How does a small helical protein grip a surface where greasy side chains lie among charged groups and exposed backbone? It must cover the hydrocarbon while giving partners to any polar atoms it takes away from water. A 63-residue minibinder faces this problem on its target, a DUF192 domain-containing protein. All structures and binding changes here are computed, not measured at the bench.

Target sequence: MKRILISGVLLAFLFASEGCKDKQESKVLTREVVFTKEGEVSLKKAANDSLLAQFNIEIADDAYQIETGLMYRTSMNDDQGMLFFLNEERIQSFYMKNTEIPLDIIFINSDKKVVNIHKNAKPFDQTSLFSEGPAIYVLEVNAGLTDLWELQPGDKVDWNH

Starting binder: NPMNEKADELQAAIDAMSPEERRRLQAIFEELAENYREYLTLEQYSMIKAALSILEKLEEENQ

Computed backbone of the complex, before any changes:
């Protein structure tokens, strides 16, 4: 009997998709945030190191930059992305709060390999998007690009900055 | 954009479970991930995989 109740509670947790119902009002910034190139990233196939893509990145590596990310930005070019340097390799959770740009969200482990990809993350969606294993980096690009590149879990990510 | 609140809640829920409850969770989530993937949203699937990763790490720490 108690085993059934435990399963029911965990299924409720699994299917509890209700985030805060507070409709995130768009906070209009007084000035447009402009992309600033801080480095370059290369994406390569795990099997043969063939280059899938190479593009410019902004880096989020302090508490403010990590919390803000691409929030409030109206657009990003297809040759641009944001690379997050997180504080601890662990299960990570991201969302699209205050984020207008549709994104592909790429979780990356300490071996610089793709853990998983959340494709076509919807603007303003506060649904939690988990890494499927421990991750310490995240790469965000315009939605659809990871399909175009055929990027897959296990593929390699490298950067300079 | 990062929101570790949900990851923290998942970790805490699993940490609060008995070893018996964790074994049952693992069995259920392995079944869902292996045999029912087509019925799961990406969000649901990623949460299941995250939970399995936490359970695996806890098993390693108990060795």
């Amino acid at each position: 009997m108690k085993r059934i109740l435990i399963s029911g509670v965990l299924l409720a947790f699994l299917f509890a998709s209700e985030g805060c119902k507070d409709k995130q009002e768009s906070k209009v910034l007084t000035r447009e945030v402009v992309f600033t190139k801080e480095g370059e990233v290369s994406l390569k196939k795990a099997a043969n190191d063939s280059l899938l893509a190479q593009f410019n990145i902004e880096i989020a590596d302090d508490a403010y930059q990590i919390e803000t990310g691409l929030m409030y930005r109206t657009s990003m070019n297809d040759d641009q992305g944001m690379l997050f340097f997180l504080n601890e390799e662990r299960i990570q959770s991201f969302y699209m709060k205050n984020t207008e740009i549709p994104l592909d969200i790429i979780f990356i482990n300490s071996d610089k390999k793709v853990v998983n990809i959340h494709k076509n993350a919807k603007p303003f969606d506060q649904t939690s998007l988990f890494s499927e294993g421990p991750a310490i980096y995240v790469l965000e690009v315009n939605a659809g690009l990871t399909d175009l590149w055929e990027l897959q879990p296990g593929d390699k990510v490298d950067w300079n900055h | 954009n990062p929101m570790n609140e949900k990851a923290d809640e998942l970790q805490a829920a699993i940490d609060a479970m008995s070893p018996e409850e964790r074994r049952r969770l693992q069995a259920i989530f392995e079944e869902l991930a292996e045999n029912y993937r087509e019925y799961l949203t990406l969000e649901q699937y990623s949460m299941i995989k995250a939970a399995l990763s936490i359970l695996e790490k806890l098993e390693e720490e108990n060795q």

Each mutant edits the best binder so far, called the parent. Its edits are dropped unless it becomes the new parent.

## Mutant 1

Q: What does E43L/S46L do by putting two leucines in helix 3?

A: It is predicted to diminish binding sharply. The parent's E43 and S46 hydrogen-bond to the target backbone at S128 and F130, respectively. Leucine side chains cannot, which may explain why no reliable complex emerges.

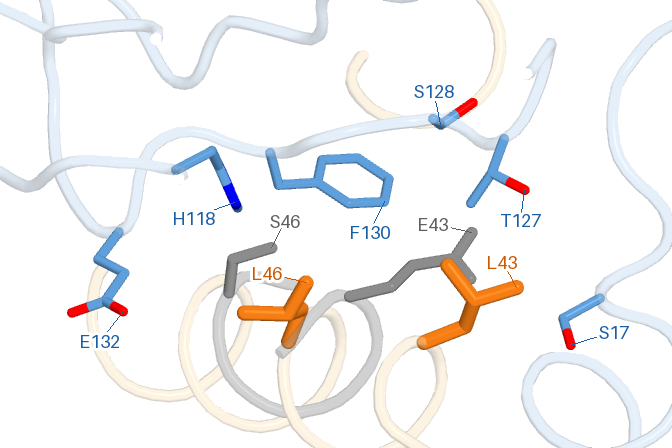
E43L/S46L near target T127, S128 and F130, with old side chains gray, new ones orange and target residues blue. Here and below, any dashes link polar atoms that lie close in one sampled model; the description keeps to bonds found in a majority of the models.

## Mutant 2

Q: How does A50M, a longer side chain in helix 3, fare?

A: Predicted binding diminishes greatly, and the binder's placement becomes uncertain. A50 rests against target I91 and F130, probably with too little room for methionine.

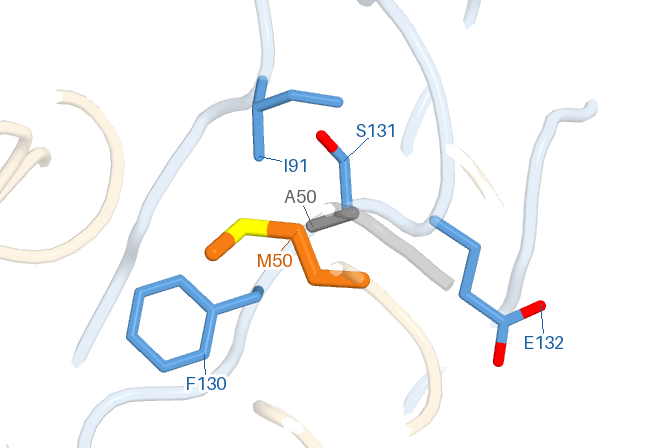
A50M beside target I91 and F130.

## Mutant 3

Q: What about E20D/S46H, in helices 2 and 3?

A: Binding is predicted to hold steady. Position 20 makes no lasting contact either way. H46 trades serine's bond to target F130 for packing against target H118 and E132 and a hydrogen bond to the latter, perhaps an even exchange.

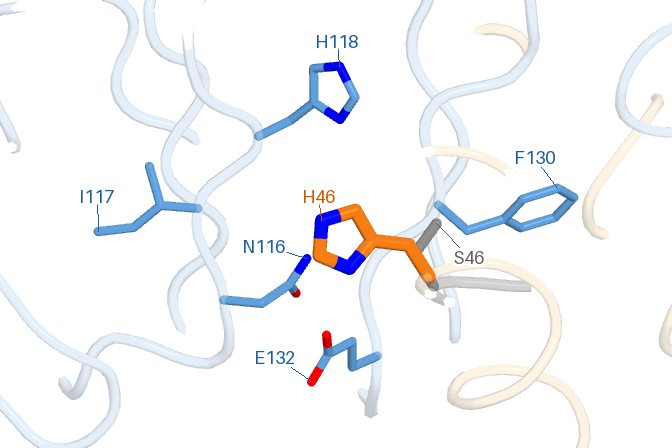
S46H with target H118, F130 and E132.

## Mutant 4

Q: S46T keeps the hydroxyl and adds a methyl. What follows?

A: The edit is predicted to diminish binding. T46 touches target E132 but loses the hydrogen bond to F130, suggesting that branching misdirects the hydroxyl. Binder I28 gains contact with target I4, evidently without compensating.

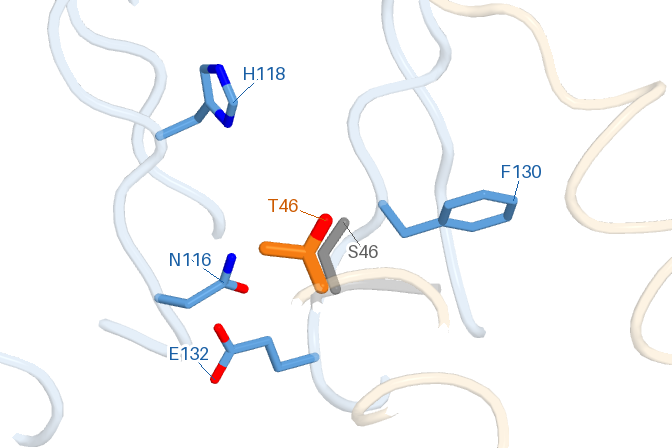
S46T near target F130 and E132.

## Mutant 5

Q: Does M17V, in the loop after helix 1, matter?

A: Predicted binding scarcely moves. Methionine lies against target L10, whereas valine only grazes target I6, so the original contact seems dispensable.

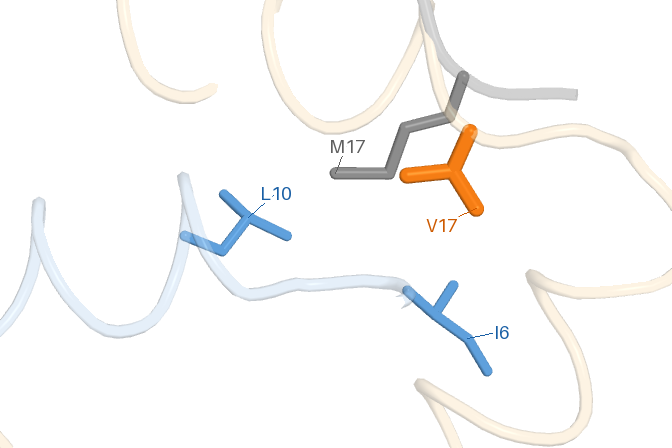
M17V with target I6 and L10.

## Mutant 6

Q: What if L25R/Q44D adds charges to helices 2 and 3?

A: Little change in binding is expected. Position 25 leaves target L10 and brushes V9, while position 44 loses its faint touch on target L14 and F15. Binder S46 also loses its bond to target F130, so the contacts do not readily explain this tolerance.

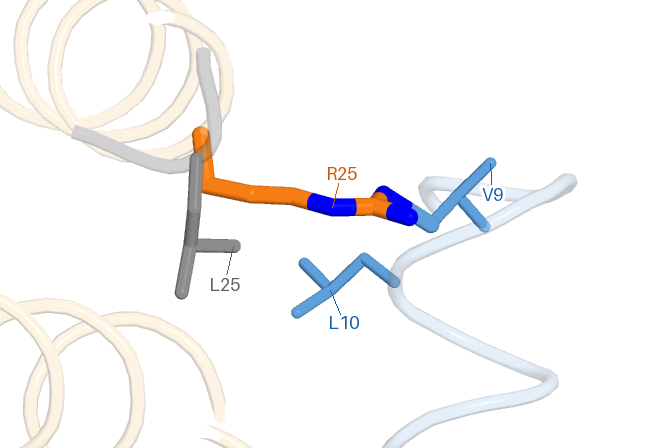
L25R beside target V9 and L10.

## Mutant 7

Q: How does S46R, a long cation in helix 3, compare?

A: It is predicted to diminish binding severely, leaving no convincing complex. Arginine can donate hydrogen bonds, but probably cannot reproduce serine's short reach to the backbone of target F130.

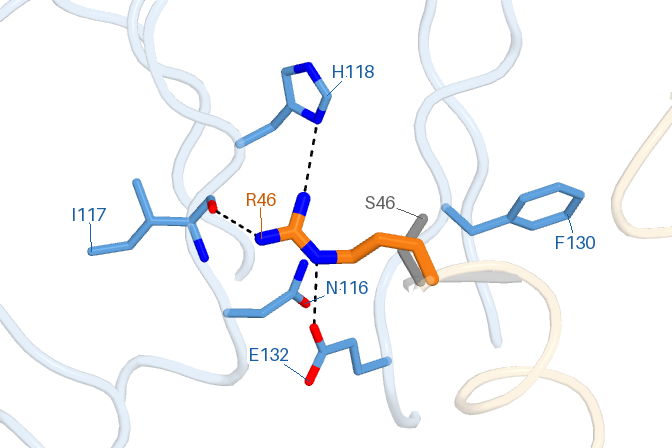
S46R near target H118, F130 and E132.

## Mutant 8

Q: What does E20D do alone?

A: It leaves predicted binding about the same. Neither acid steadily touches the target, and a lost contact between binder I48 and target L14 appears to cost little.

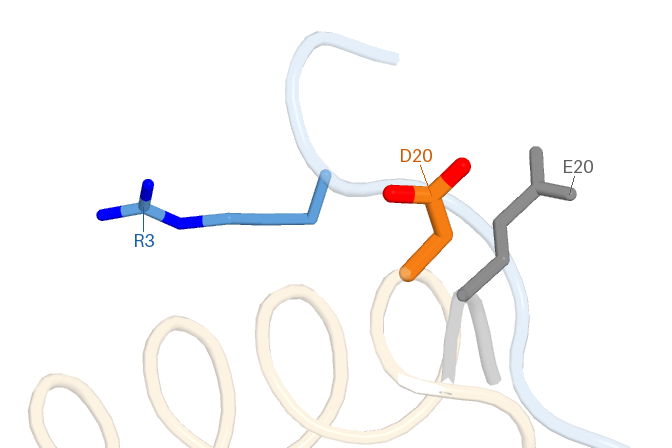
E20D with target R3.

## Mutant 9

Q: And A7D, an acid in helix 1?

A: Modelled binding diminishes steeply, with no trustworthy placement. Alanine's methyl sits against target I91, where a larger, charged group is probably both crowded and deprived of water.

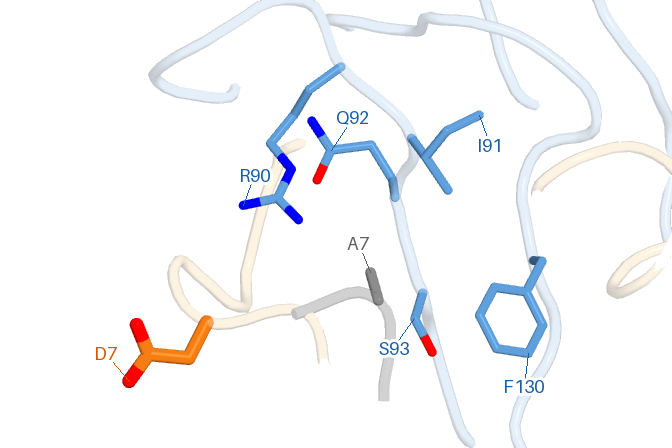
A7D, overlaid on the parent's pose, near target R90, I91 and S93.

## Mutant 10

Q: What comes of P2I/E43S, in the N-terminal loop and helix 3?

A: The pair is predicted to boost binding greatly, and this mutant becomes the parent. I2 keeps proline's contacts with target I66 and F94 and also reaches L86. S43 retains the bond to the target's S128 backbone while releasing T127. Fuller hydrophobic packing is a plausible cause, but neither edit can be credited alone.

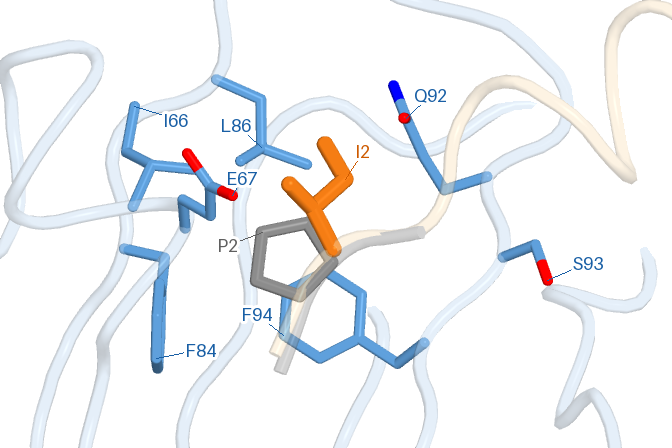
P2I among target I66, L86 and F94.

## Mutant 11

Q: What happens when A7R puts a positive charge in helix 1?

A: Binding is predicted to diminish sharply, and no dependable complex forms. Since aspartate does likewise, the spot beside target I91 seems to need something small and uncharged.

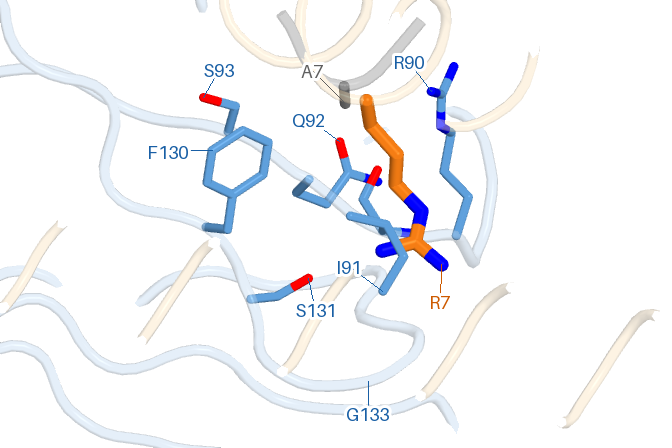
A7R, overlaid on the parent's pose, near target I91, S93 and F130.

## Mutant 12

Q: How does L10Y/M17D, in helix 1 and the following loop, behave?

A: It greatly diminishes predicted binding. Binder L10 normally nestles against target F13 and F130, and M17 against the target's own L10. The mutant sits differently, with neither new residue in stable contact, and either edit could be responsible.

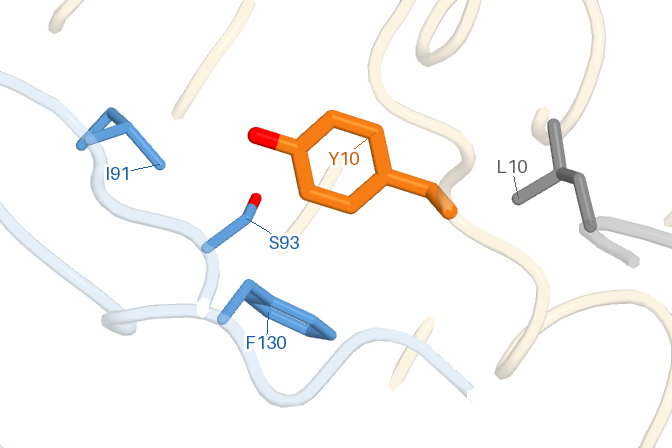
L10Y near target I91, S93 and F130, with the parent overlaid on the new pose.

## Mutant 13

Q: What does moving a branch point in helix 2, L25I, do?

A: Predicted binding is essentially unchanged. I25 still touches target L10 and adds S7, while binder N1 loses target M71. Like arginine earlier, isoleucine suggests a permissive position.

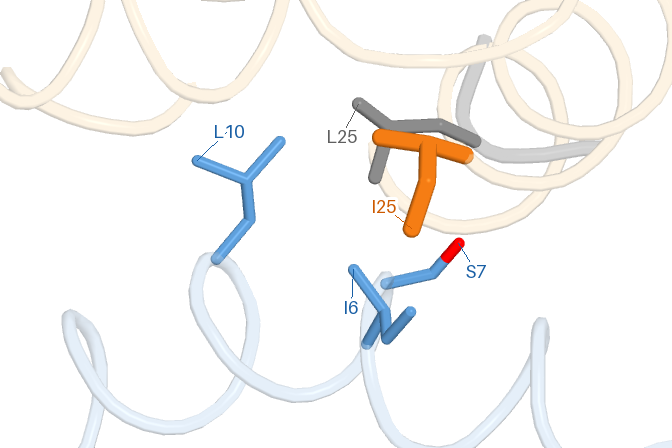
L25I beside target I6, S7 and L10.

## Mutant 14

Q: What if M3F/Q44F adds rings to the N-terminal loop and helix 3?

A: Together they are predicted to diminish binding severely, leaving the arrangement unresolved. In the parent, M3 pairs backbones with target S93 and touches Y95, while Q44 hydrogen-bonds to the backbone of target L14. Phenylalanine cannot make that side-chain bond, and either ring might crowd the interface.

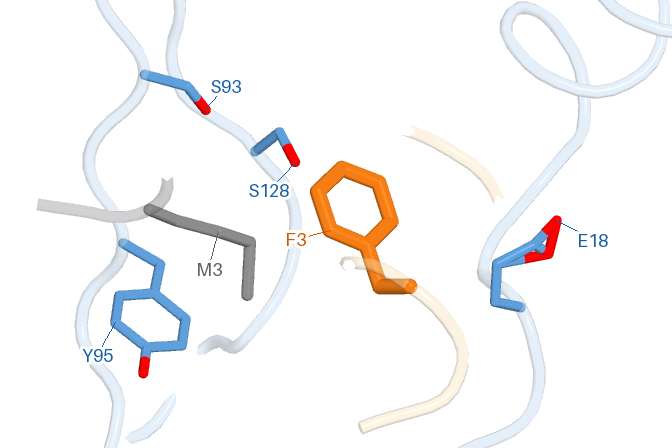
M3F, overlaid on the parent's pose, near target S93 and Y95.

## Mutant 15

Q: How does S46L fare by itself?

A: Predicted binding diminishes sharply, with no credible complex. Leucine cannot replace serine's bond to target F130. Only histidine, which finds another hydrogen bond, has broken even here, so a well-placed polar contact seems important.

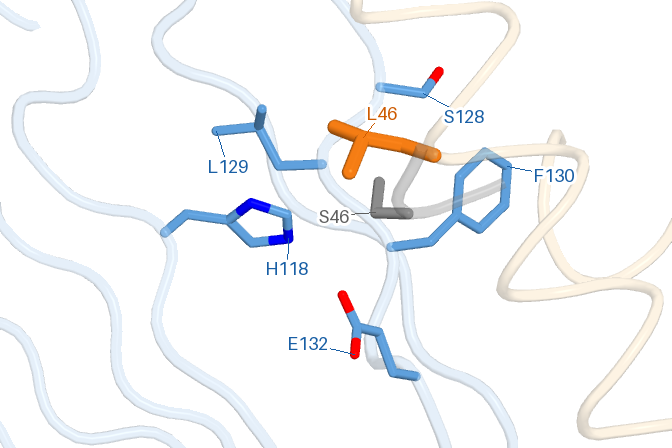
S46L with target H118, F130 and E132.

## Mutant 16

Q: What does M47V, a shorter side chain in helix 3, bring?

A: It is predicted to diminish binding. Methionine spans target F13, L14 and F130, but valine misses L14, and binder K6 also loses target F130. Reach seems to matter, despite new contacts from binder I28 and Y45.

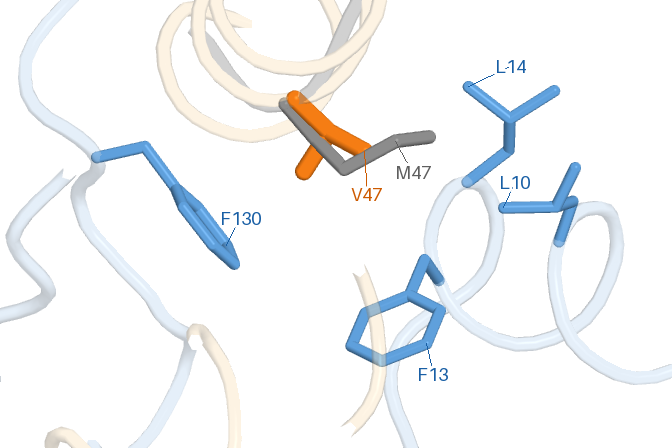
M47V among target F13, L14 and F130.

## Mutant 17

Q: What about L42P, a proline early in helix 3?

A: The edit is predicted to boost binding and joins the parent. Leucine skims target H118 and K119, and proline only H118, so local contacts explain little. Proline often suits a helix's first turn and may steady this one. Farther off, binder N1 exchanges contact with target M71 for a backbone bond to E67.

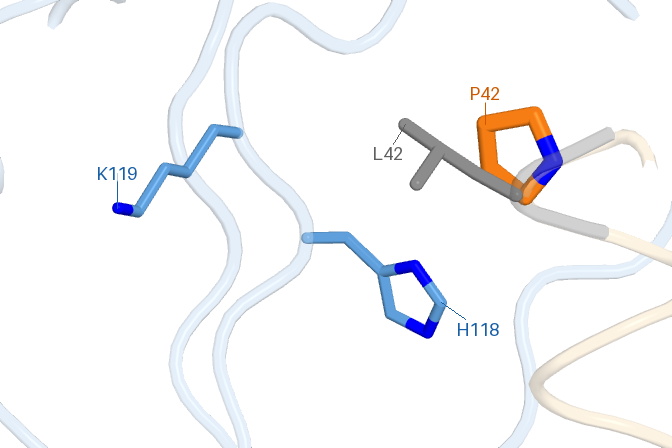
L42P near target H118 and K119.

## Mutant 18

Q: How does E9M/L10Y, at neighbouring positions in helix 1, turn out?

A: Binding is predicted to diminish. Y10 keeps target F13 and F130 and adds a bond to the F13 backbone, but M9 loses glutamate's contact with F13. Binder K6 and A7 also lose target S128 and I91, respectively, hinting that the pair nudges the helix.

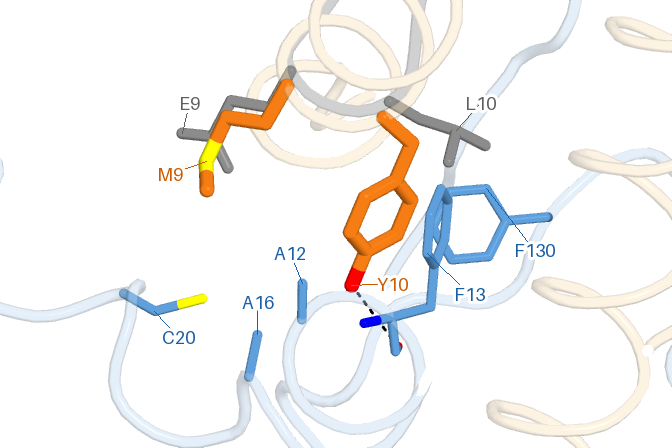
E9M/L10Y beside target F13 and F130.

## Mutant 19

Q: What does N4D, amide to acid in the N-terminal loop, do?

A: It is predicted to boost binding and is kept. Asparagine only grazes target Q92 and S93. Aspartate pairs backbones with target S93, hydrogen-bonds to S93 and S128, and lies against Y95. Serine hydroxyls suit a carboxylate, which may explain the gain. The loop also shifts, with binder M3 replacing I2 against target I66 and F94.

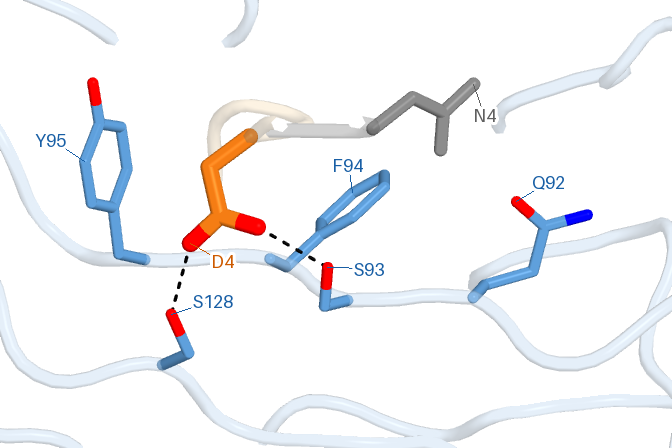
N4D with target S93, Y95 and S128.

## What this target wants

The best design carries P2I/N4D/L42P/E43S, edits that together are predicted to boost binding greatly over the start.

Final binder: NIMDEKADELQAAIDAMSPEERRRLQAIFEELAENYREYLTPSQYSMIKAALSILEKLEEENQ

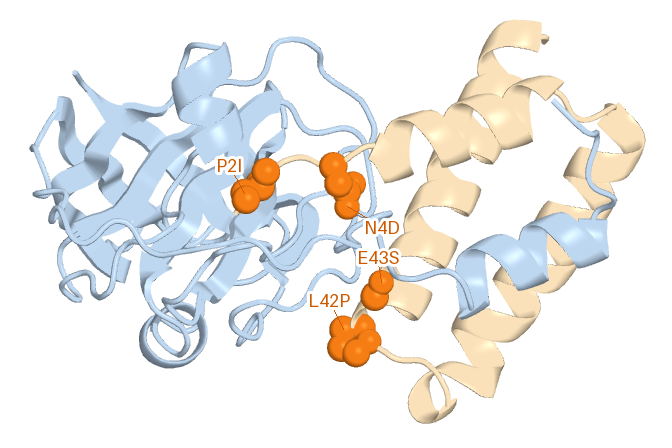
The final complex, with the target pale blue, the binder pale orange and the P2I/N4D/L42P/E43S side chains as orange spheres.

The predictions favor an N-terminal loop that pairs its backbone with target S93 and Y95. Binder N1 supplies polar contacts, I2 lies against target M71 and Y95, and hydrophobic M3 covers target I66, L86 and F94. A short acid at position 4 links target S93 and S128, and nearby binder D8 forms a salt bridge with target R90.

Along the helices, they favor alanine at binder positions 7 and 50 against target I91, leucine at 10 against target F13 and F130, and a long hydrophobic side chain at 47 that also reaches target L14. Serines at 43 and 46 satisfy the target backbone at S128 and F130, with proline favored at 42.

The predictions argue against bulk or charge at binder position 7, bulk at 50, shortening at 47, and giving up the hydrogen bond at 46 by substitution unless another replaces it. Positions 17, 20 and 25 tolerate the conservative edits tried, but show no predicted gain.